The target is 5-carboxymethyl-2-hydroxymuconate isomerase from Acinetobacter.

Target sequence: MPHIHLEYSDQLQALEMKPLLSRINRTLVENGLFGNASDIKSRAICQQDYVIGLDESAQAYVHAKISILKGRSTALKQEISRTVLEVLQDYLPPQNELTLQLCVEILEMDPDIYSKAIIHP

Starting nanobody, numbered sequentially along the chain: QLQLVESGGGLVQAGGSMRLSCAASGSSTSKSMGWHRQAPGKQRELVAAIILGFLIYDDSVKGRFTISRDNTKNTVYLQMNSLKVEDTAVYYCARPGKSPYGFYRYWGQGTQVTVSS

A model of the two together, with the target as the first chain:
Amino acid sequence: MPHIHLEYSDQLQALEMKPLLSRINRTLVENGLFGNASDIKSRAICQQDYVIGLDESAQAYVHAKISILKGRSTALKQEISRTVLEVLQDYLPPQNELTLQLCVEILEMDPDIYSKAIIHP
Amino acid sequence: QLQLVESGGGLVQAGGSMRLSCAASGSSTSKSMGWHRQAPGKQRELVAAIILGFLIYDDSVKGRFTISRDNTKNTVYLQMNSLKVEDTAVYYCARPGKSPYGFYRYWGQGTQVTVSS
Repeated sequence: MPHIHLEYSDQLQALEMKPLLSRINRTLVENGLFGNASDIKSRAICQQDYVIGLDESAQAYVHAKISILKGRSTALKQEISRTVLEVLQDYLPPQNELTLQLCVEILEMDPDIYSKAIIHP
Repeated sequence: QLQLVESGGGLVQAGGSMRLSCAASGSSTSKSMGWHRQAPGKQRELVAAIILGFLIYDDSVKGRFTISRDNTKNTVYLQMNSLKVEDTAVYYCARPGKSPYGFYRYWGQGTQVTVSS
């Protein structure tokens, strides 16, 4: 059930996002934060139409939205968000003349209205 | 190779205090470390952590436990005050290890904390 959306500004379009998504998923599993790796669905979306603040300085962003079912403790949600932030900081080195904002957000889904099915071959 | 050594566990009366230590060795200096515990018949659960300088506490220990770090000794501490019988568990130090493919969690051997009434 975890869904991970990375949204990022196009100054970063030259970066390989699949390796970043793989590092996020592997890190979450290897740290015991999710039990089943095949349930994690991660994607990245480059954005071309954005404004950061008042558009007065060179800035870029990566925003990770992590959608999980309700029921985890606050401490566990903090661990997930901070762990993903650490992966982002490690993967995305400082950029010359560009301020990079890295943001990670936990979003909770109600299990009574979340639906999933698996179609086997 | 990263090695983690816990110390400071033992037997303590309810209401008492105890300090756990976790010394890390190896070439990696991590700004993230944490404490987990496992009570008999239960799953290992997070107690407290420092991740990128952020302090995280489980609700069951907030106000009673304090995590801190001594960077000069590459050591993290868990100060446990107002201990309860429910705090009885094996306490494990955990630290991320870095690889080209992400971060892995390394565990210490664990130290027993027993709180008697």

Every structure and binding outcome here is a computed prediction, and nothing has been measured.

## Round 1: D58K and R105T

What do D58K in CDR2 and R105T in CDR3 do together? The binder's D58 grazes target A75, while R105 hydrogen-bonds to target N31 and forms a salt bridge with E79.

The pair is expected to reduce affinity sharply, and no reliable pose emerges. Threonine probably cannot replace arginine's reach and charge, though either edit could be responsible.

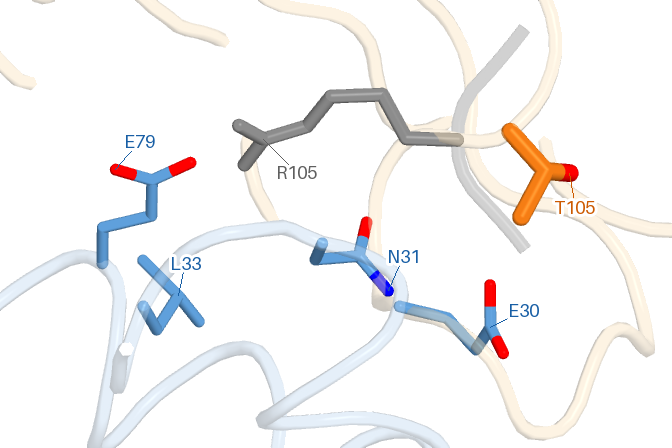
R105T overlaid on the earlier pose, with the old side chain gray, the new one orange, and target E30, N31, L33 and E79 blue. Dashes in these pictures mark polar contacts in a single prediction; a bond that most other predictions lack is treated as absent in the text.

## Round 2: D58N and Y104R

How about D58N with Y104R, which replaces a CDR3 tyrosine resting against target E30?

This variant is predicted to bind more weakly. Arginine beside a glutamate sounds attractive, but the binder's placement is too uncertain to show whether they meet.

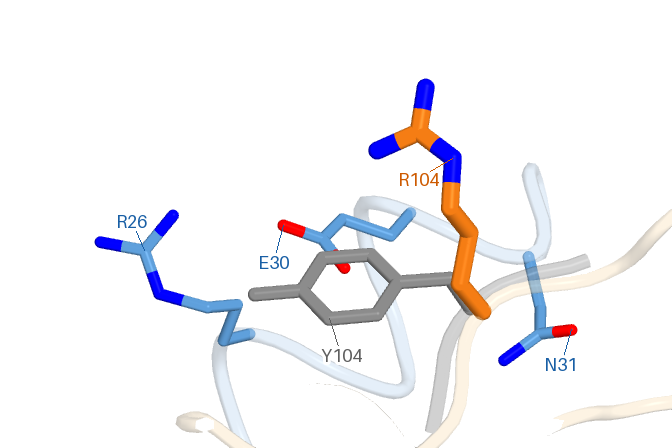
Y104R near target R26, E30 and N31.

## Round 3: P100S

The backbone of the binder's P100 hydrogen-bonds to target R23. What happens to this CDR3 position with P100S?

Predicted binding is much weaker, with no dependable pose, so the starting design stays. Proline restricts the backbone and may hold the loop in a shape that suits the target.

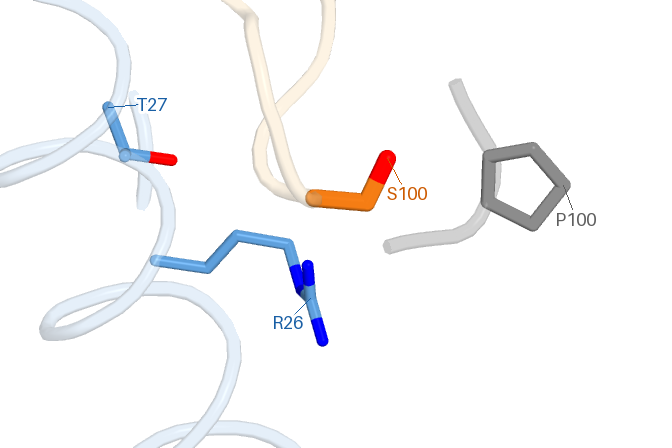
P100S overlaid on the earlier pose, near target R26 and T27.

## Round 4: K31N and Y101D

What comes of K31N in CDR1 plus Y101D in CDR3? The binder's K31 has no lasting target contact, and Y101 only brushes target R23 and R26.

The result is predicted to bind much more tightly and becomes the best design so far. D101 lies against target R26 and forms a salt bridge with it, while binder L52 picks up target Q89. The binder's new N31 has no steady partner. Charge pairing is the likeliest explanation, although this round cannot separate the edits.

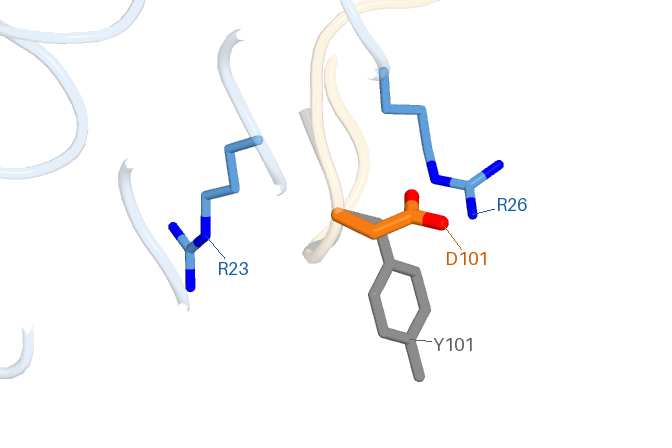
Y101D beside target R23 and R26.

## Round 5: S30K

In CDR1, S30 hydrogen-bonds to target E86. Does S30K, with its positive charge, suit that acidic neighbor?

The edit is expected to reduce affinity greatly. K30 makes no stable target contact, so a hydrogen bond is lost without a salt bridge replacing it. Lysine may simply be too long for this geometry.

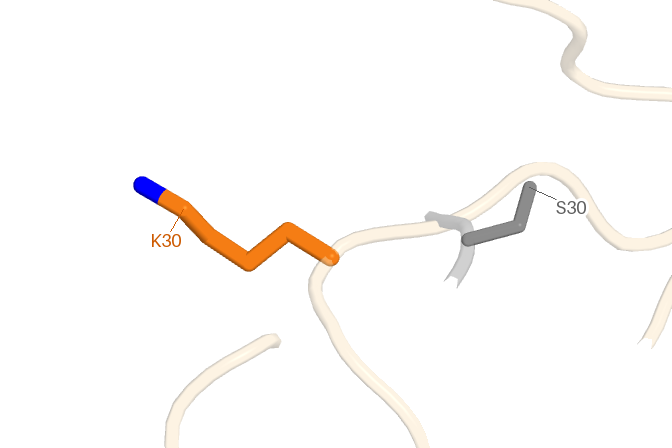
S30K with the old binder overlaid on the new pose and no target residue close enough to draw.

## Round 6: D101Y

What if D101Y restores the tyrosine, replacing the aspartate paired with target R26 while K31N stays?

The reversal is predicted to bind far more weakly. Y101 again only skims target R23 and R26. This isolates position 101 and suggests that its salt bridge supplies much of the gain in round 4.

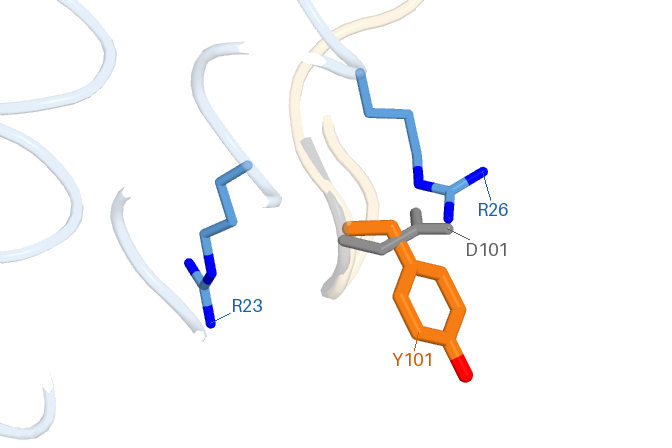
D101Y beside target R23 and R26.

## Round 7: S32G and I56F

How does the binder take S32G with I56F? In CDR1, S32 hydrogen-bonds to target E86, and in CDR2, I56 nestles against target A75, Q78 and E79.

Expected affinity falls steeply, and the complex cannot be placed with confidence. The ring might crowd the target helix, or glycine might loosen CDR1.

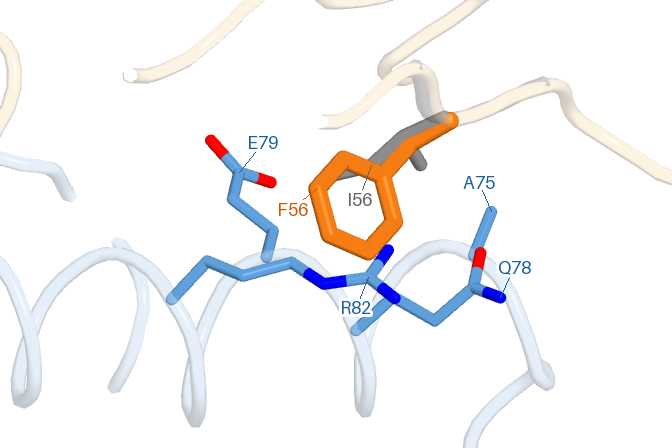
I56F overlaid on the earlier pose, against target A75, Q78, E79 and R82.

## Round 8: D101Y and Y104K

Does D101Y behave differently alongside Y104K? The binder's D101 pairs with target R26, and Y104 leans on R26 and E30.

The combination is predicted to bind more weakly than the best design so far. Y101 touches R26 without a salt bridge, and K104 hardly reaches target E30 and N31. The penalty is milder than for D101Y alone, which the contacts do not clearly explain.

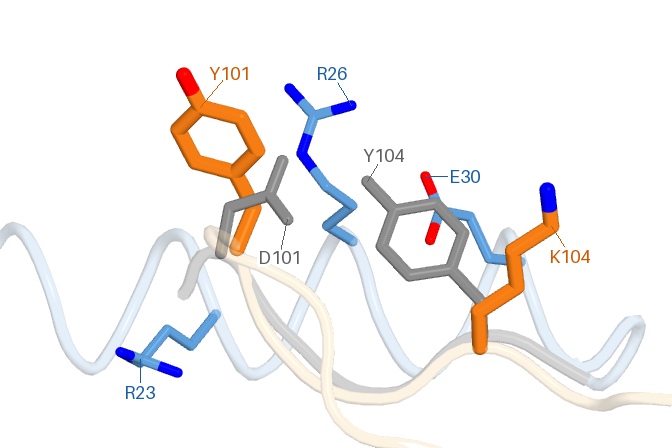
D101Y and Y104K near target R23, R26 and E30.

## Round 9: S32K and P100W

What about the larger side chains of S32K and P100W? The binder's S32 hydrogen-bonds to target E86, and the P100 backbone to R23.

Together they are expected to reduce affinity markedly, leaving no trustworthy pose. This echoes P100S and fits a shaping role for proline, though lysine could contribute too.

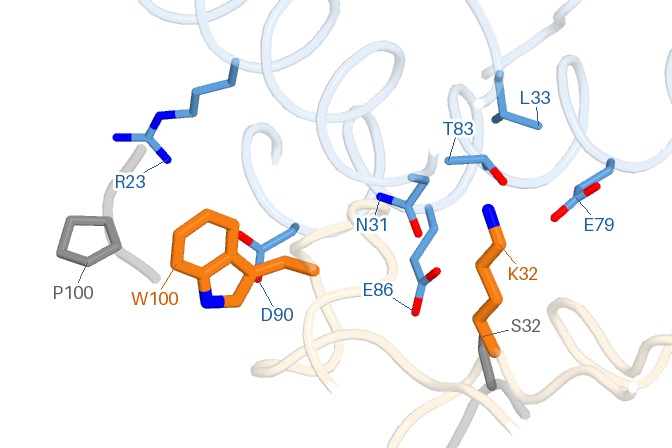
P100W and S32K overlaid on the earlier pose, with target residues including R23, T83 and E86.

## Round 10: G102L and Y104N

In CDR3, G102 lightly touches target R23 and T27, while Y104 lies against R26 and E30. What follows from G102L with Y104N?

Much weaker binding is predicted, and the pose is uncertain. Leucine may not fit a turn that glycine allows, and losing the tyrosine's packing may add to the cost.

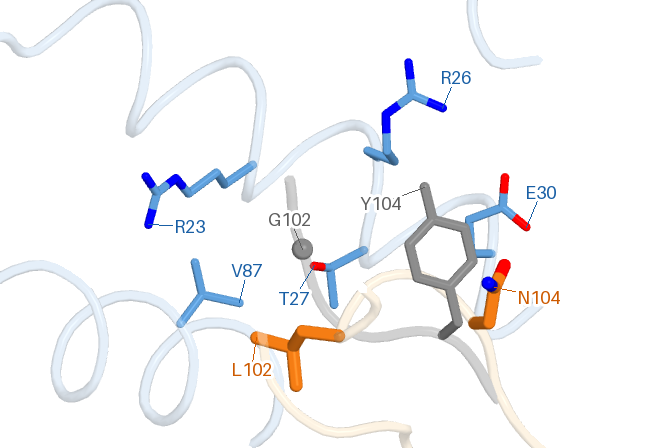
G102L and Y104N overlaid on the earlier pose, near target R23, R26, T27, E30 and V87.

## Round 11: D101W and Y104N

And if Y104N comes with D101W? These replace the binder's ring on target R26 and E30 and its acidic partner for R26.

The pair is expected to reduce affinity. W101 rests on R26, but N104 scarcely meets E30. A large ring at 101 apparently cannot make up for the charge and packing given away.

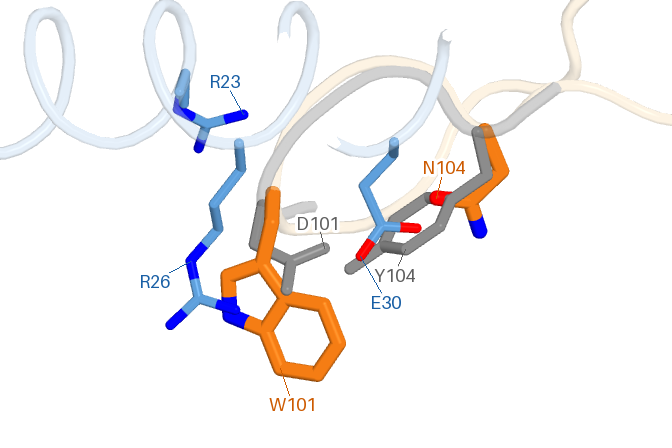
D101W and Y104N near target R23, R26 and E30.

## Round 12: Y104S

What does Y104S do alone, swapping the ring against target R26 and E30 for a small polar side chain?

The variant is predicted to bind more weakly, even though S104 hydrogen-bonds to E30. Tyrosine's broad contact seems to be worth more than that bond.

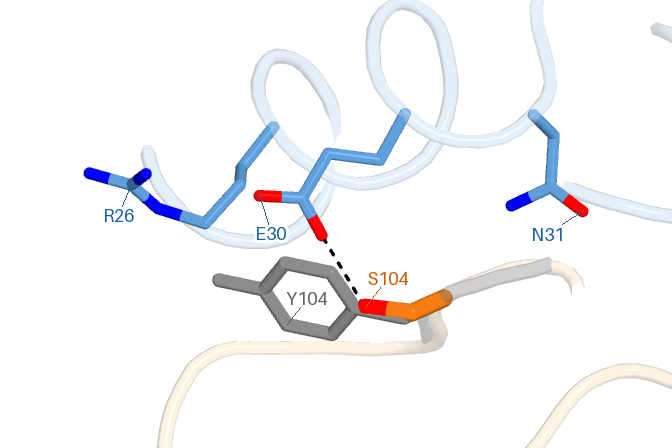
Y104S near target R26, E30 and N31.

## Round 13: P96N

Early in CDR3, P96 makes only glancing contact with target N31 and E86. How does P96N fare?

It is expected to enhance affinity substantially, and it joins K31N and Y101D in the best design so far. N96 hydrogen-bonds to target N31, and the binder's own N31 gains a backbone hydrogen bond to target E86. Meanwhile, binder S32 loses its bond to E86, and D101 stops packing against R26 but keeps the salt bridge. The gain may reflect both the new polar contact and a resettling of the loops.

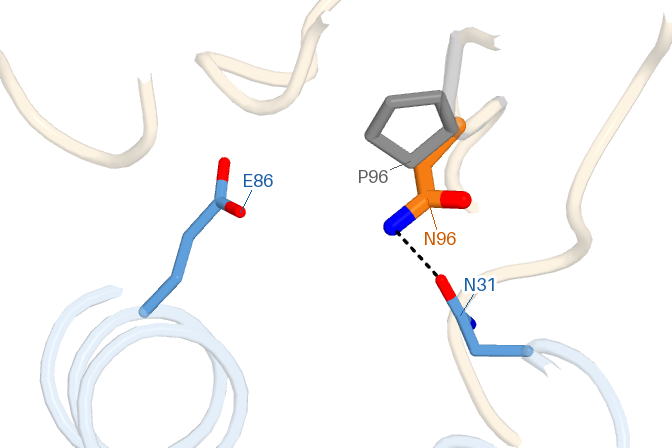
P96N near target N31 and E86.

## Round 14: Y104G and R105K

What is the effect of Y104G with R105K? The binder's Y104 covers target R26 and E30, while R105 hydrogen-bonds to target N31 and pairs with E79.

Predicted affinity drops a long way. G104 has little contact with E30. K105 keeps the salt bridge and still touches target N31, but without arginine's hydrogen bonds. Both bonds gained in round 13 also vanish, as does binder F103's packing against T27, suggesting that the disturbance spreads.

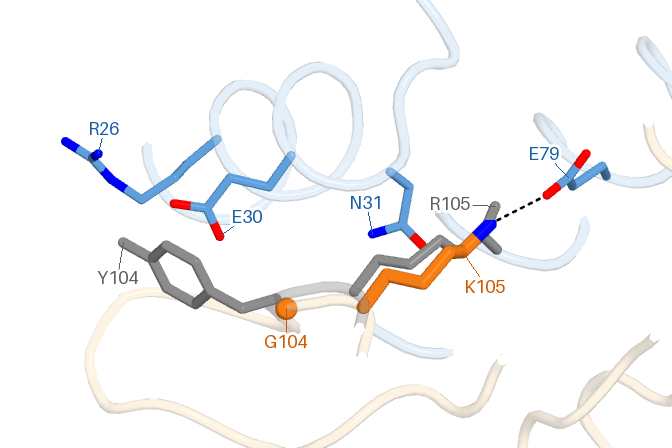
R105K and Y104G near target R26, E30, N31 and E79.

## Round 15: D101V and R105K

Suppose Y104 stays and R105K comes with D101V? The old residues form salt bridges with target E79 and R26 respectively, and R105 also hydrogen-bonds to target N31.

This design is predicted to bind much more weakly. V101 touches R26 but cannot pair with its charge, and K105 again keeps the E79 bridge without hydrogen-bonding to target N31. The binder's N31 also loses its bond to E86. Both edits remove polar contacts, so both may contribute.

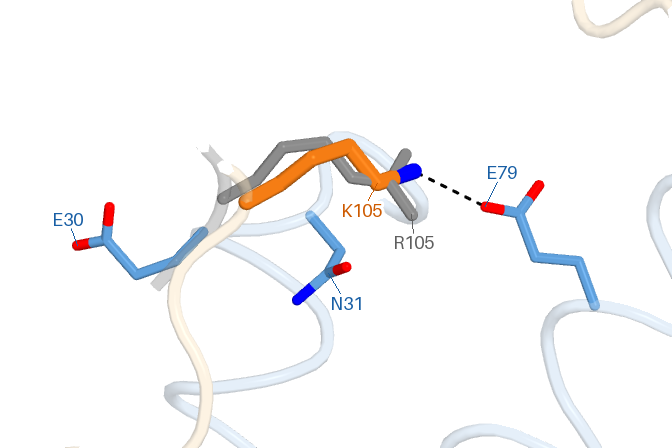
R105K near target E30, N31 and E79.

## Round 16: S32A

The binder's S32 now only grazes target E86. Does removing its hydroxyl with S32A matter?

Expected affinity is essentially unchanged, and the best design so far keeps serine. A32 makes the same faint contact, so the hydroxyl appears dispensable in this design.

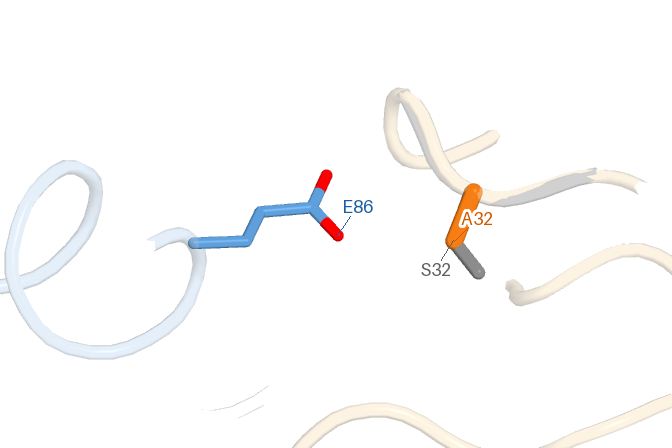
S32A beside target E86.

## Round 17: I56Y and D58I

How does CDR2 respond to I56Y and D58I? Its I56 sits against target A75, Q78 and E79, with D58 just brushing A75.

The edits are expected to reduce affinity severely, and no convincing pose results. As in round 7, a ring at 56 may be too bulky, but neither round tests that alone.

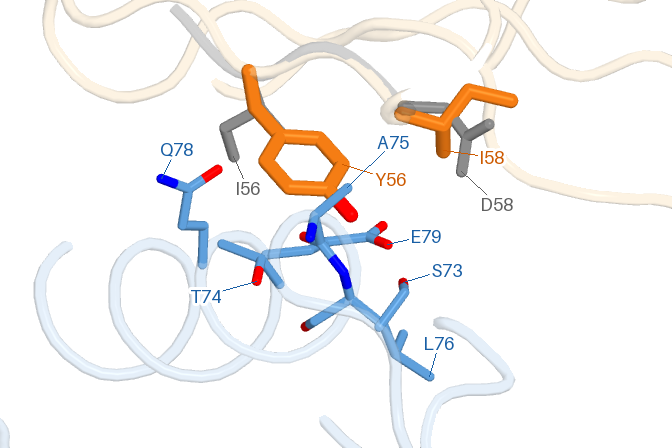
I56Y and D58I overlaid on the earlier pose, with target residues including A75, Q78 and E79.

## Round 18: Y104Q and R105Y

What if Y104Q and R105Y shift the tyrosine along by one position? The binder's Y104 contacts target R26 and E30, and R105 links target N31 and E79.

Binding is predicted to be far weaker. Q104 only skims target E30 and N31. Y105 rests on target N31, bonds to it through the backbone, and hydrogen-bonds to E79 in place of the salt bridge. Binder S32 regains its bond to E86 as binder N31 loses its own, and F103 loses packing on T27 and a backbone bond to target N31. The new bonds apparently cannot offset these losses.

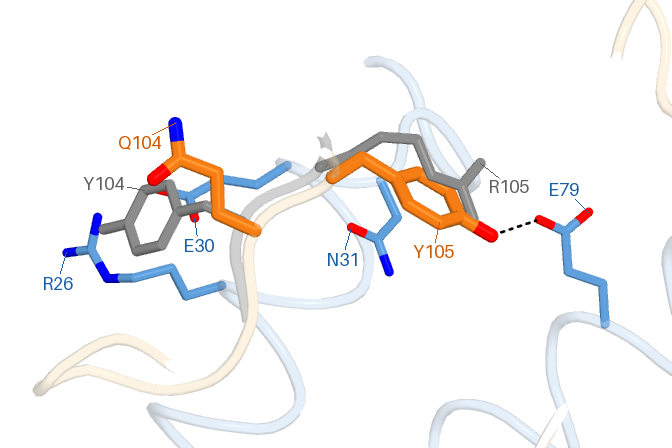
R105Y and Y104Q near target R26, E30, N31 and E79.

## What this target wants

The best design overall carries K31N, P96N and Y101D, and is predicted to bind much more tightly than the start.

Final sequence: QLQLVESGGGLVQAGGSMRLSCAASGSSTSNSMGWHRQAPGKQRELVAAIILGFLIYDDSVKGRFTISRDNTKNTVYLQMNSLKVEDTAVYYCARNGKSPDGFYRYWGQGTQVTVSS

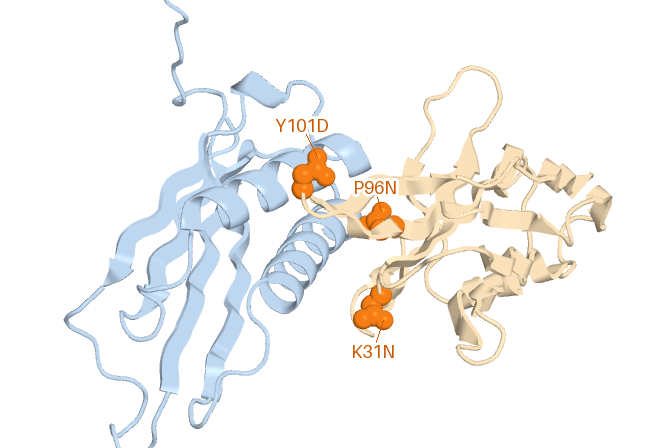
The final complex, with the target pale blue, the binder pale orange and side chains that differ from the start as orange spheres.

The predictions favor a CDR3 closely matched to the target's helical stretch from R23 to N31. That means aspartate at 101 for R26, tyrosine at 104 across R26 and E30, asparagine at 96 for target N31, and proline at 100. Arginine at 105, joining target N31 to E79, also looks preferred, though it is never edited alone.

On the target's A75 to D90 stretch, the predictions favor a short hydrogen-bonding side chain at binder position 30 for E86. The binder's L46, I51, L52, F54 and I56 supply hydrophobic packing, K98 pairs with D90, and F103 spans both stretches. Apart from I56, these residues go unedited, so their roles rest on modelled contacts alone.

The predictions argue against replacing P100, trading D101's charge for bulk, shrinking Y104, or placing lysine at 30 just because a glutamate is near. More tentatively, since the evidence comes from paired edits, they also disfavor aromatic rings at 56 and a larger side chain at 102.